# Designing a minibinder for adenine DNA glycosylase

The target is adenine DNA glycosylase from Bacteria candidate phyla, possibly a single domain of it.

Target sequence: MYVKTTVRNPPWYTAMMQRSPLTKVQSFRKKILRFYRLHRRDLPFRNTTDPYKITVAEIMLQQTQVDRVVPKYIAWVKKWPNWQRLSRASNLQLLKLWSGLGYNRRALNLGKLAKAVVDEFGRKIPDNPEALEKLPGIGPYTSRAILIFAFNKPFITIDTNIRRVILYELNLPATTSLKEVEKLAWRLLPKKRSRDWHNALMDYSRLVLPAQIKHIPALSKQSKFEGSLRQIRGEIVRQLTTKPFVDIGQVMKALKRTRQDTVKATTTLKKDGIVEVRKNRITLV

Starting binder: MKKEILERVIDLFAKDADEELEKLDEEFFSKGNWDEEEFEKREQELHEKVFQKYVNKFKKEAK

Folding the sequences together gives this model.
């Protein structure tokens, strides 16, 4: 938005206008949204406004790359097209379809979420942050993602990539505080286009920034995940999708892993509420 | 010097505009009121008011 004038402005007037916080905001918005119009990714969960389908996608995208999510999302929404159908799924069915995405507790929480939506919210996920954050598996980040992507509400979310876009485009130092970035993110948000805006930022970050801004530190420490335990956890869950129980000794032999690592992985599955263990026998909860 | 005056006025304008916009953001956020058309209208009106204030301040100080 600009101020229209019938007289040529002197250089000092133009200089003052160019230093305006609002002029900078409008320039940033124009650049990002033009990029999105020309280069947006074609992703299946962007072709719907169904809050159920968008919620499934957002939970899958937590800690899982888009390329892995896409085929699982398609299979999931085909099998369970709405909250009511999902609410009737068994833990076995949820884990079987989720296999390969990792972090399997998300699958069980999605089932619990479906039951709560059906039982307590008339089969419609709520569209306000207070109600959303009381639901199983929905914290503040997931709540805002639902409000943004399913309901196009004027909320912001900031991950490492969005922070990097803001710092890069505004020429701000990497030491800029998260609080200041949040203030800027809110100001930058085109309030009527929250969904498009956040999709645009993610696509811009992926396609434009990767080489030039990778020196800006991540917001959270990307801890060295122990891939060895993840392999064992995945194999146990995979076998439990086809067997009534799994023997710890058999898992040890199949993966050529120590008993100590196998027990440790099994304990983490029990702690996550995915399995029960009786002696050496593992079963789904 | 006029250049020094201009830079000082621009810095004051940017700071004041930033503070006023932040107050507007907080007002709407605290109410839980998401009338986006009203927000955009008030945002533009506020910016214009602050901008003209500092246009006038620069003209007076550059004499």
């Amino acid at each position: 938005m600009y101020v229209k004038t019938t007289v040529r402005n002197p250089p000092w007037y133009t200089a003052m206008m160019q230093r305006s916080p609002l002029t900078k905001v409008q320039s940033f918005r124009k650049k990002i949204l033009r990029f999105y119009r020309l280069h947006r990714r074609d992703l299946p969960f962007r072709n719907t406004t169904d809050p159920y389908k968008i919620t499934v996608a957002e939970i899958m995208l937590q800690q899982t790359q888009v390329d892995r999510v896409v085929p699982k999302y398609i299979a999931w929404v085909k099998k369970w097209p709405n909250w009511q159908r999902l609410s009737r799924a068994s833990n076995l069915q949820l884990l079987k379809l989720w296999s390969g995405l990792g972090y399997n507790r998300r699958a069980l929480n999605l089932g619990k979420l479906a039951k709560a939506v059906v039982d307590e919210f008339g089969r419609k996920i709520p569209d306000n942050p207070e109600a959303l954050e009381k639901l199983p598996g929905i914290g503040p980040y997931t709540s805002r993602a639902i409000l943004i992507f399913a309901f196009n509400k004027p909320f912001i979310t900031i991950d490492t990539n969005i922070r990097r876009v803001i710092l890069y485009e505004l020429n701000l130092p990497a030491t800029t505080s998260l609080k200041e970035v949040e203030k800027l993110a809110w100001r930058l948000l085109p309030k009527k286009r929250s969904r498009d805006w956040h999709n645009a930022l993610m696509d811009y970050s992926r396609l434009v920034l990767p080489a030039q801004i990778k020196h800006i530190p991540a917001l959270s420490k990307q801890s060295k995940f122990e891939g060895s335990l993840r392999q064992i956890r995945g194999e146990i869950v995979r076998q439990l999708t086809t067997k009534p129980f799994v023997d710890i000794g058999q898992v040890m032999k199949a993966l050529k892993r120590t008993r100590q690592d196998t027990v440790k992985a099994t304990t983490t599955l029990k702690k996550d509420g995915i399995v029960e263990v009786r002696k050496n026998r593992i079963t789904l909860v | 010097m006029k250049k020094e005056i201009l830079e000082r006025v621009i810095d004051l304008f940017a700071k004041d505009a930033d503070e006023e916009l932040e107050k507007l953001d907080e007002e709407f956020f605290s109410k839980g009121n998401w009338d986006e058309e009203e927000f955009e209208k008030r945002e533009q009106e506020l910016h214009e008011k602050v901008f003209q204030k500092y246009v006038n301040k620069f003209k007076k100080e550059a004499k």

Every structure and outcome here is a computed prediction, and no binding has been measured.

## Along the binder's two helices

Problem: Is the binder mutant E7Y/Q52E predicted to improve on the starting design, our first reference?

Solution: No, it is a large step backward. In helix 1, E7 forms a salt bridge with target R19, a charge pairing tyrosine cannot supply. Q52, in helix 2, only grazes target Y13. The mutant has no reliable modelled placement, so neither substitution can be singled out.

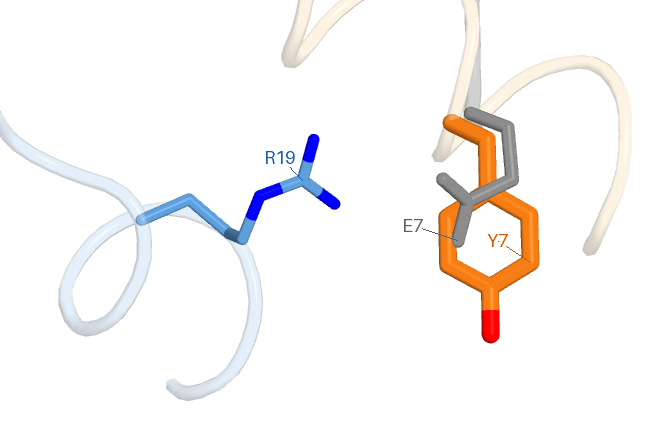
E7Y near target R19, overlaid on the reference pose, with the old side chain gray, the new one orange and target residues blue. Each close-up shows one of several predicted models, with close polar atoms joined by dashes; some don't hold up in repeat predictions, and the text doesn't count them.

Problem: Could E36Q and E43Q, both in helix 2, cost the binder some of its grip?

Solution: No, the predicted grip tightens, and this mutant becomes the reference. E36 rests against target P154, K191 and K192, while Q36 keeps only K191. Position 43 touches target L22 either way. Some packing is lost elsewhere, but binder W34 gains a backbone hydrogen bond to target K191, and binder E40 a salt bridge with target R29. These may explain the pair's advantage.

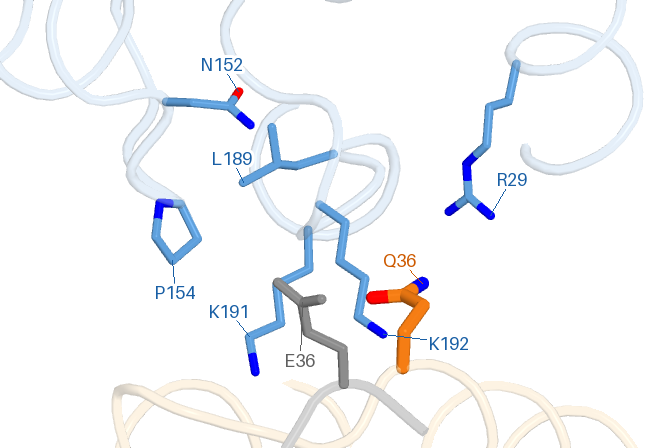
E36Q with target R29, P154, K191 and K192.

Problem: Is predicted binding stronger or weaker with D35E and V55P?

Solution: Much weaker. D35, in the binder's loop, hardly meets target K191, whereas V55 in helix 2 sits against target W12 and Y13. No dependable pose emerges. Proline lacks the backbone NH that a helix needs, making V55P the likelier cause, though it is not tested alone.

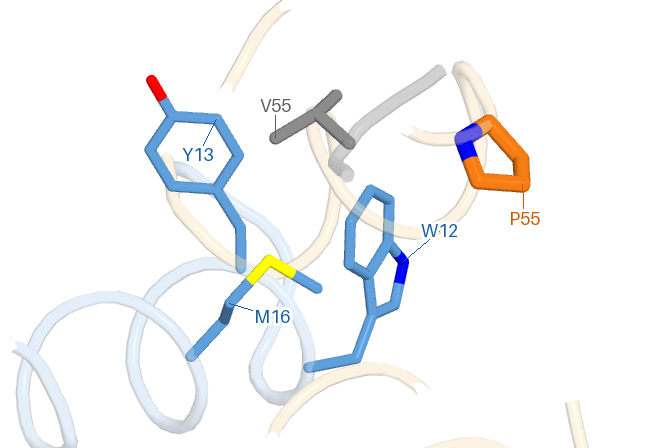
V55P overlaid on the reference pose, with target W12, Y13 and M16.

## Around the binder's loop

Problem: Do V9W and W34D make the association with the target less stable?

Solution: Yes, the modelled association is less stable. Position 9, in helix 1, just brushes target M16 before and after. In the loop, W34 lies against target P154, W186 and K191 and hydrogen-bonds to K191 through its backbone, while D34 holds no lasting contact. Losing the broad indole ring probably outweighs binder F39's regained packing on target K191.

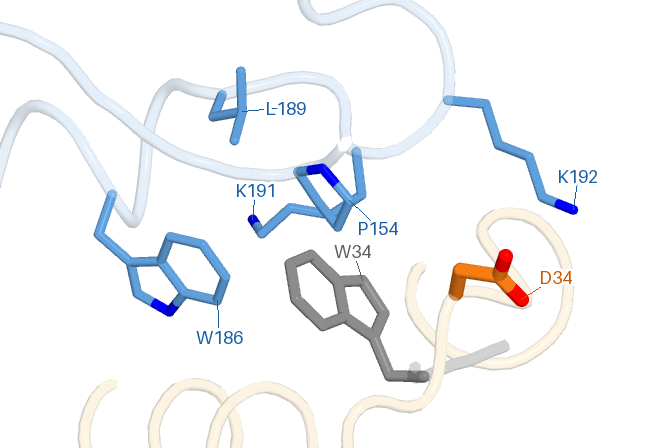
W34D with target P154, W186, L189 and K191.

Problem: E37D, early in helix 2, would impair recognition of the target. True?

Solution: True, recognition is predicted to suffer. E37 has no persistent partner here, and D37 gains a salt bridge with target K192, so the contacts do not explain the result. Aspartate's lower helix propensity may contribute.

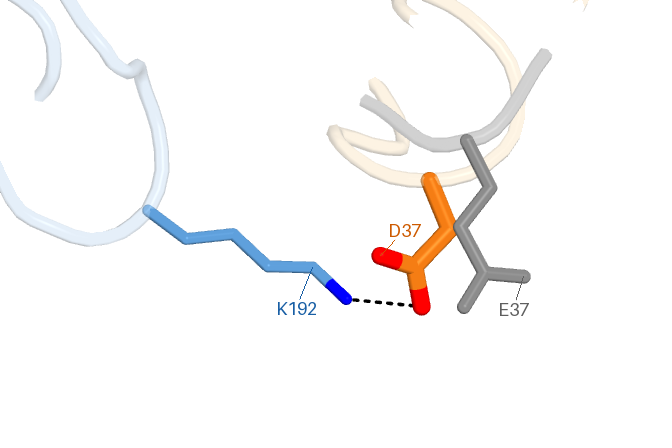
E37D with target K192.

## Helix 1 and the hydrophobic face

Problem: Are I10E and E40R together favourable for binding the target?

Solution: No, they are predicted to be strongly unfavourable. I10, in helix 1, nestles against target A15, M16 and R19, and E40, in helix 2, pairs with target R29. The mutant cannot be placed with confidence. A charge in a largely nonpolar patch could be responsible, as could one arginine facing another.

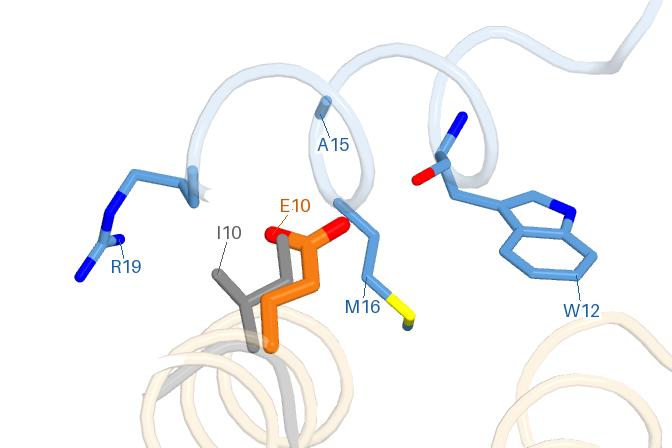
I10E overlaid on the reference pose, with target A15, M16 and R19.

Problem: Is the F13L/N33Y mutant predicted to improve on the reference?

Solution: No, it falls far behind, with no trustworthy pose. F13, in helix 1, covers target M16 and S20, while loop residue N33 has no regular partner. Leucine may fill the space less well than a flat aromatic ring, although the new tyrosine could also matter.

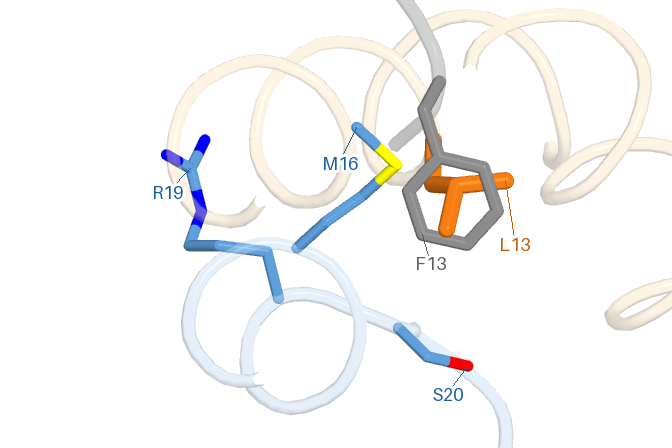
F13L overlaid on the reference pose, with target M16, R19 and S20.

Problem: Could D18V and F58Y loosen the binder's hold?

Solution: Yes, the predicted hold loosens greatly, and the pose becomes uncertain. D18, in helix 1, lies near the like charge of target E180 but forms salt bridges with target K183 and R187, which valine cannot do. F58, in helix 2, leans on target W12, where an added hydroxyl may fit poorly. Either substitution could account for the loss.

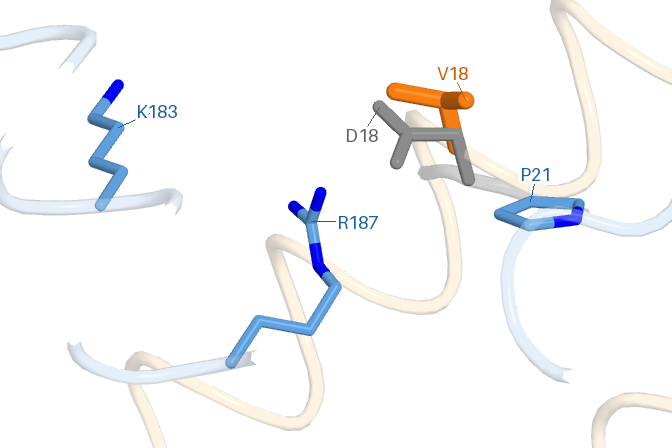
D18V with target P21, K183 and R187.

Problem: Which word fits predicted binding with F13N and F58W, stronger or weaker?

Solution: Weaker, by a wide margin. The two phenylalanines meet target M16 and S20, and target W12, respectively, and the mutant finds no convincing placement. Asparagine is small and polar for the first site, and tryptophan may be too bulky for the second.

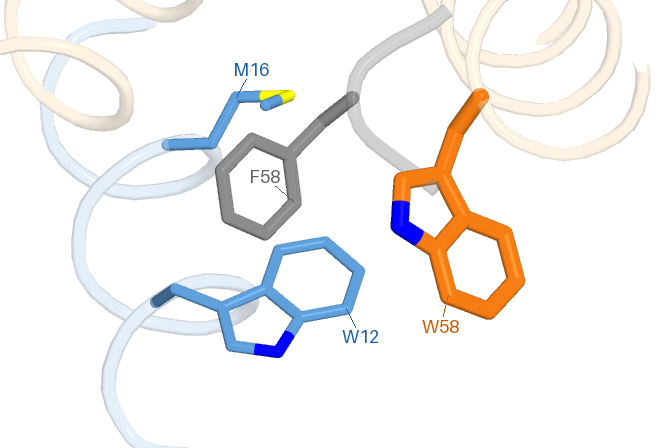
F58W overlaid on the reference pose, with target W12 and M16.

Problem: Do F13L and F29L, both in helix 1, destabilize the complex?

Solution: Yes, the computed complex is far less stable, and its arrangement is unclear. Besides F13 on target M16 and S20, the reference has F29 against target W186 and R187. Every mutant replacing F13 fares badly, suggesting that its ring matters, but each carries a second substitution.

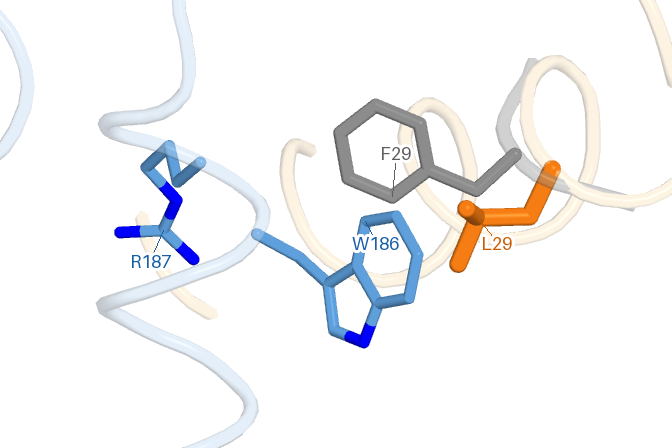
F29L overlaid on the reference pose, with target W186 and R187.

## The middle of helix 1 and the start of helix 2

Problem: A14S and L21F would impair recognition of the target. True?

Solution: Not true. Predicted recognition improves, and the mutant becomes the reference. A14 scarcely reaches target R19 and P21, whereas S14 packs against R19 and hydrogen-bonds to it. Binder L21 touches target L22, and the larger F21 spans both P21 and L22. Either gain may help. Elsewhere, binder E26 picks up a salt bridge with target K183, while binder D18 loses its bridge to target R187.

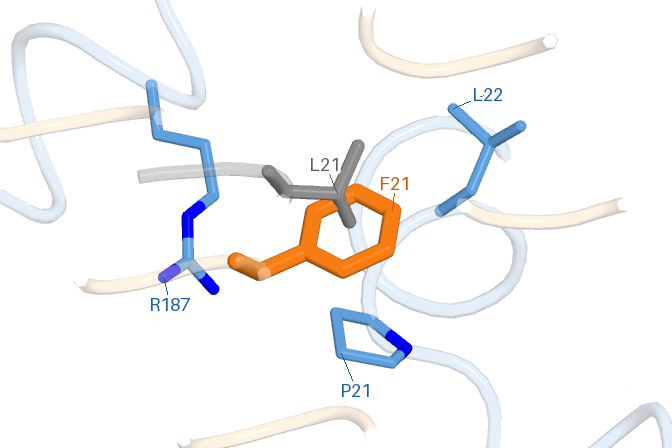
L21F with target P21, L22 and R187.

Problem: Is E37S a favourable substitution for binding?

Solution: No, the prediction is unfavourable. In the current reference, E37 forms a salt bridge with target K192, and S37 trades it for a hydrogen bond to target K191. Since aspartate also loses ground despite keeping the charge, glutamate's length or its fit to a helix probably counts.

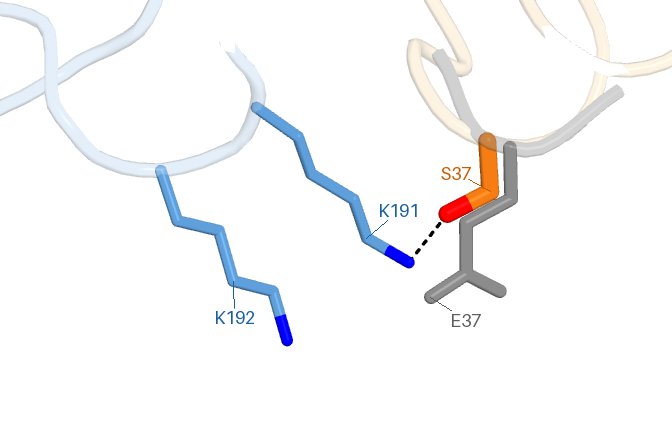
E37S with target K191 and K192.

Problem: Is the D18E mutant predicted to improve on the reference?

Solution: Yes, it is an improvement and is carried forward as the reference. D18 by now only skims target P21, while E18 forms a salt bridge with target R187. The extra methylene probably supplies the reach. Binder E37 also gains a bridge to target K191, and binder E22 loses one to target K183.

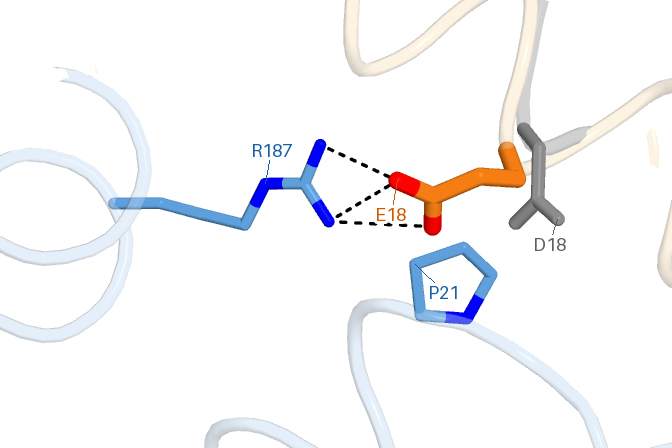
D18E with target P21 and R187.

Problem: Could E18R and Q44V cost the binder some grip?

Solution: Yes, the modelled grip loosens. E18's salt bridge with target R187 disappears, and R18 merely grazes target P21. Binder D25 and F39 also stop packing against R187. Position 44, in helix 2, has little contact with target L22 either way, so the charge reversal is the more plausible cause.

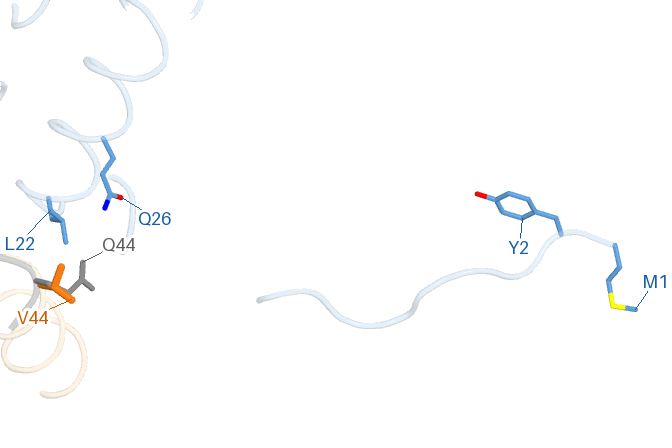
Q44V with target M1, Y2, L22 and Q26.

## The target-facing side of helix 2

Problem: With Q36A and F51W, is predicted binding stronger or weaker?

Solution: Much weaker. In this reference, Q36 lies against target P154 and K191 and hydrogen-bonds to the backbone of target L189 and P190. Alanine has no amide and keeps only the K191 contact. W51 meets target Y13, M16 and M17 just as F51 does. The lost hydrogen bonds offer an explanation, but the larger ring may also fit less well.

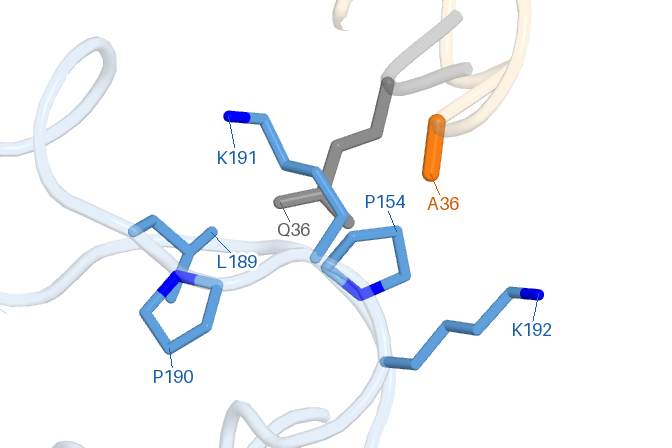
Q36A with target P154, L189, P190 and K191.

Problem: Do D11F and F51L make the association less stable?

Solution: Yes, it is predicted to be far less stable. In helix 1, D11 forms a salt bridge with target R19, while F11 finds no lasting partner. Binder E7 pairs with R19 instead, evidently without making up the loss. L51 keeps F51's neighbours, target Y13, M16 and M17, though perhaps less snugly. The two effects cannot be separated.

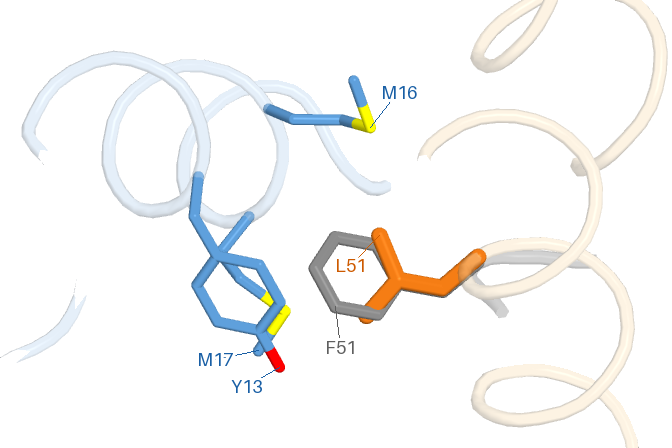
F51L with target Y13, M16 and M17.

## The whole interface

The best design carries A14S, D18E, L21F, E36Q and E43Q. It is predicted to bind far better than the start, with a confidently modelled interface.

Final binder: MKKEILERVIDLFSKDAEEEFEKLDEEFFSKGNWDQEEFEKRQQELHEKVFQKYVNKFKKEAK

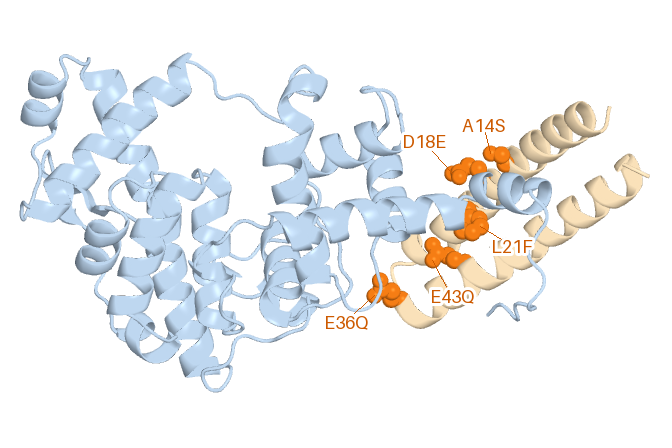
The final complex, with the target pale blue, the binder pale orange and side chains that differ from the start as orange spheres.

The predictions favor a hydrophobic face against the target helix bearing W12, Y13, M16 and M17, supplied by binder L6, I10, F13, F51, V55 and F58. They also favor aromatic rings farther along: binder F21 over target P21 and L22, and binder F29 and W34 against target W186. Most of this evidence comes from paired substitutions, so individual contributions remain inferences.

Around that packing, the target's basic residues appear to want acidic partners: binder D11 for target R19, binder E18 and D25 for target R187, binder E26 for target K183, and binder E40 for target R29. Single substitutions favor glutamate over aspartate at binder positions 18 and 37. Among neutral polar residues, the best design has serine at 14, near target R19, and glutamine at 36, whose amide reaches the target backbone at L189 and P190.

The predictions argue against placing positive charges opposite the target's arginines, putting charge or proline into the hydrophobic face, replacing the contacting aromatic rings, or shortening binder Q36 and E37.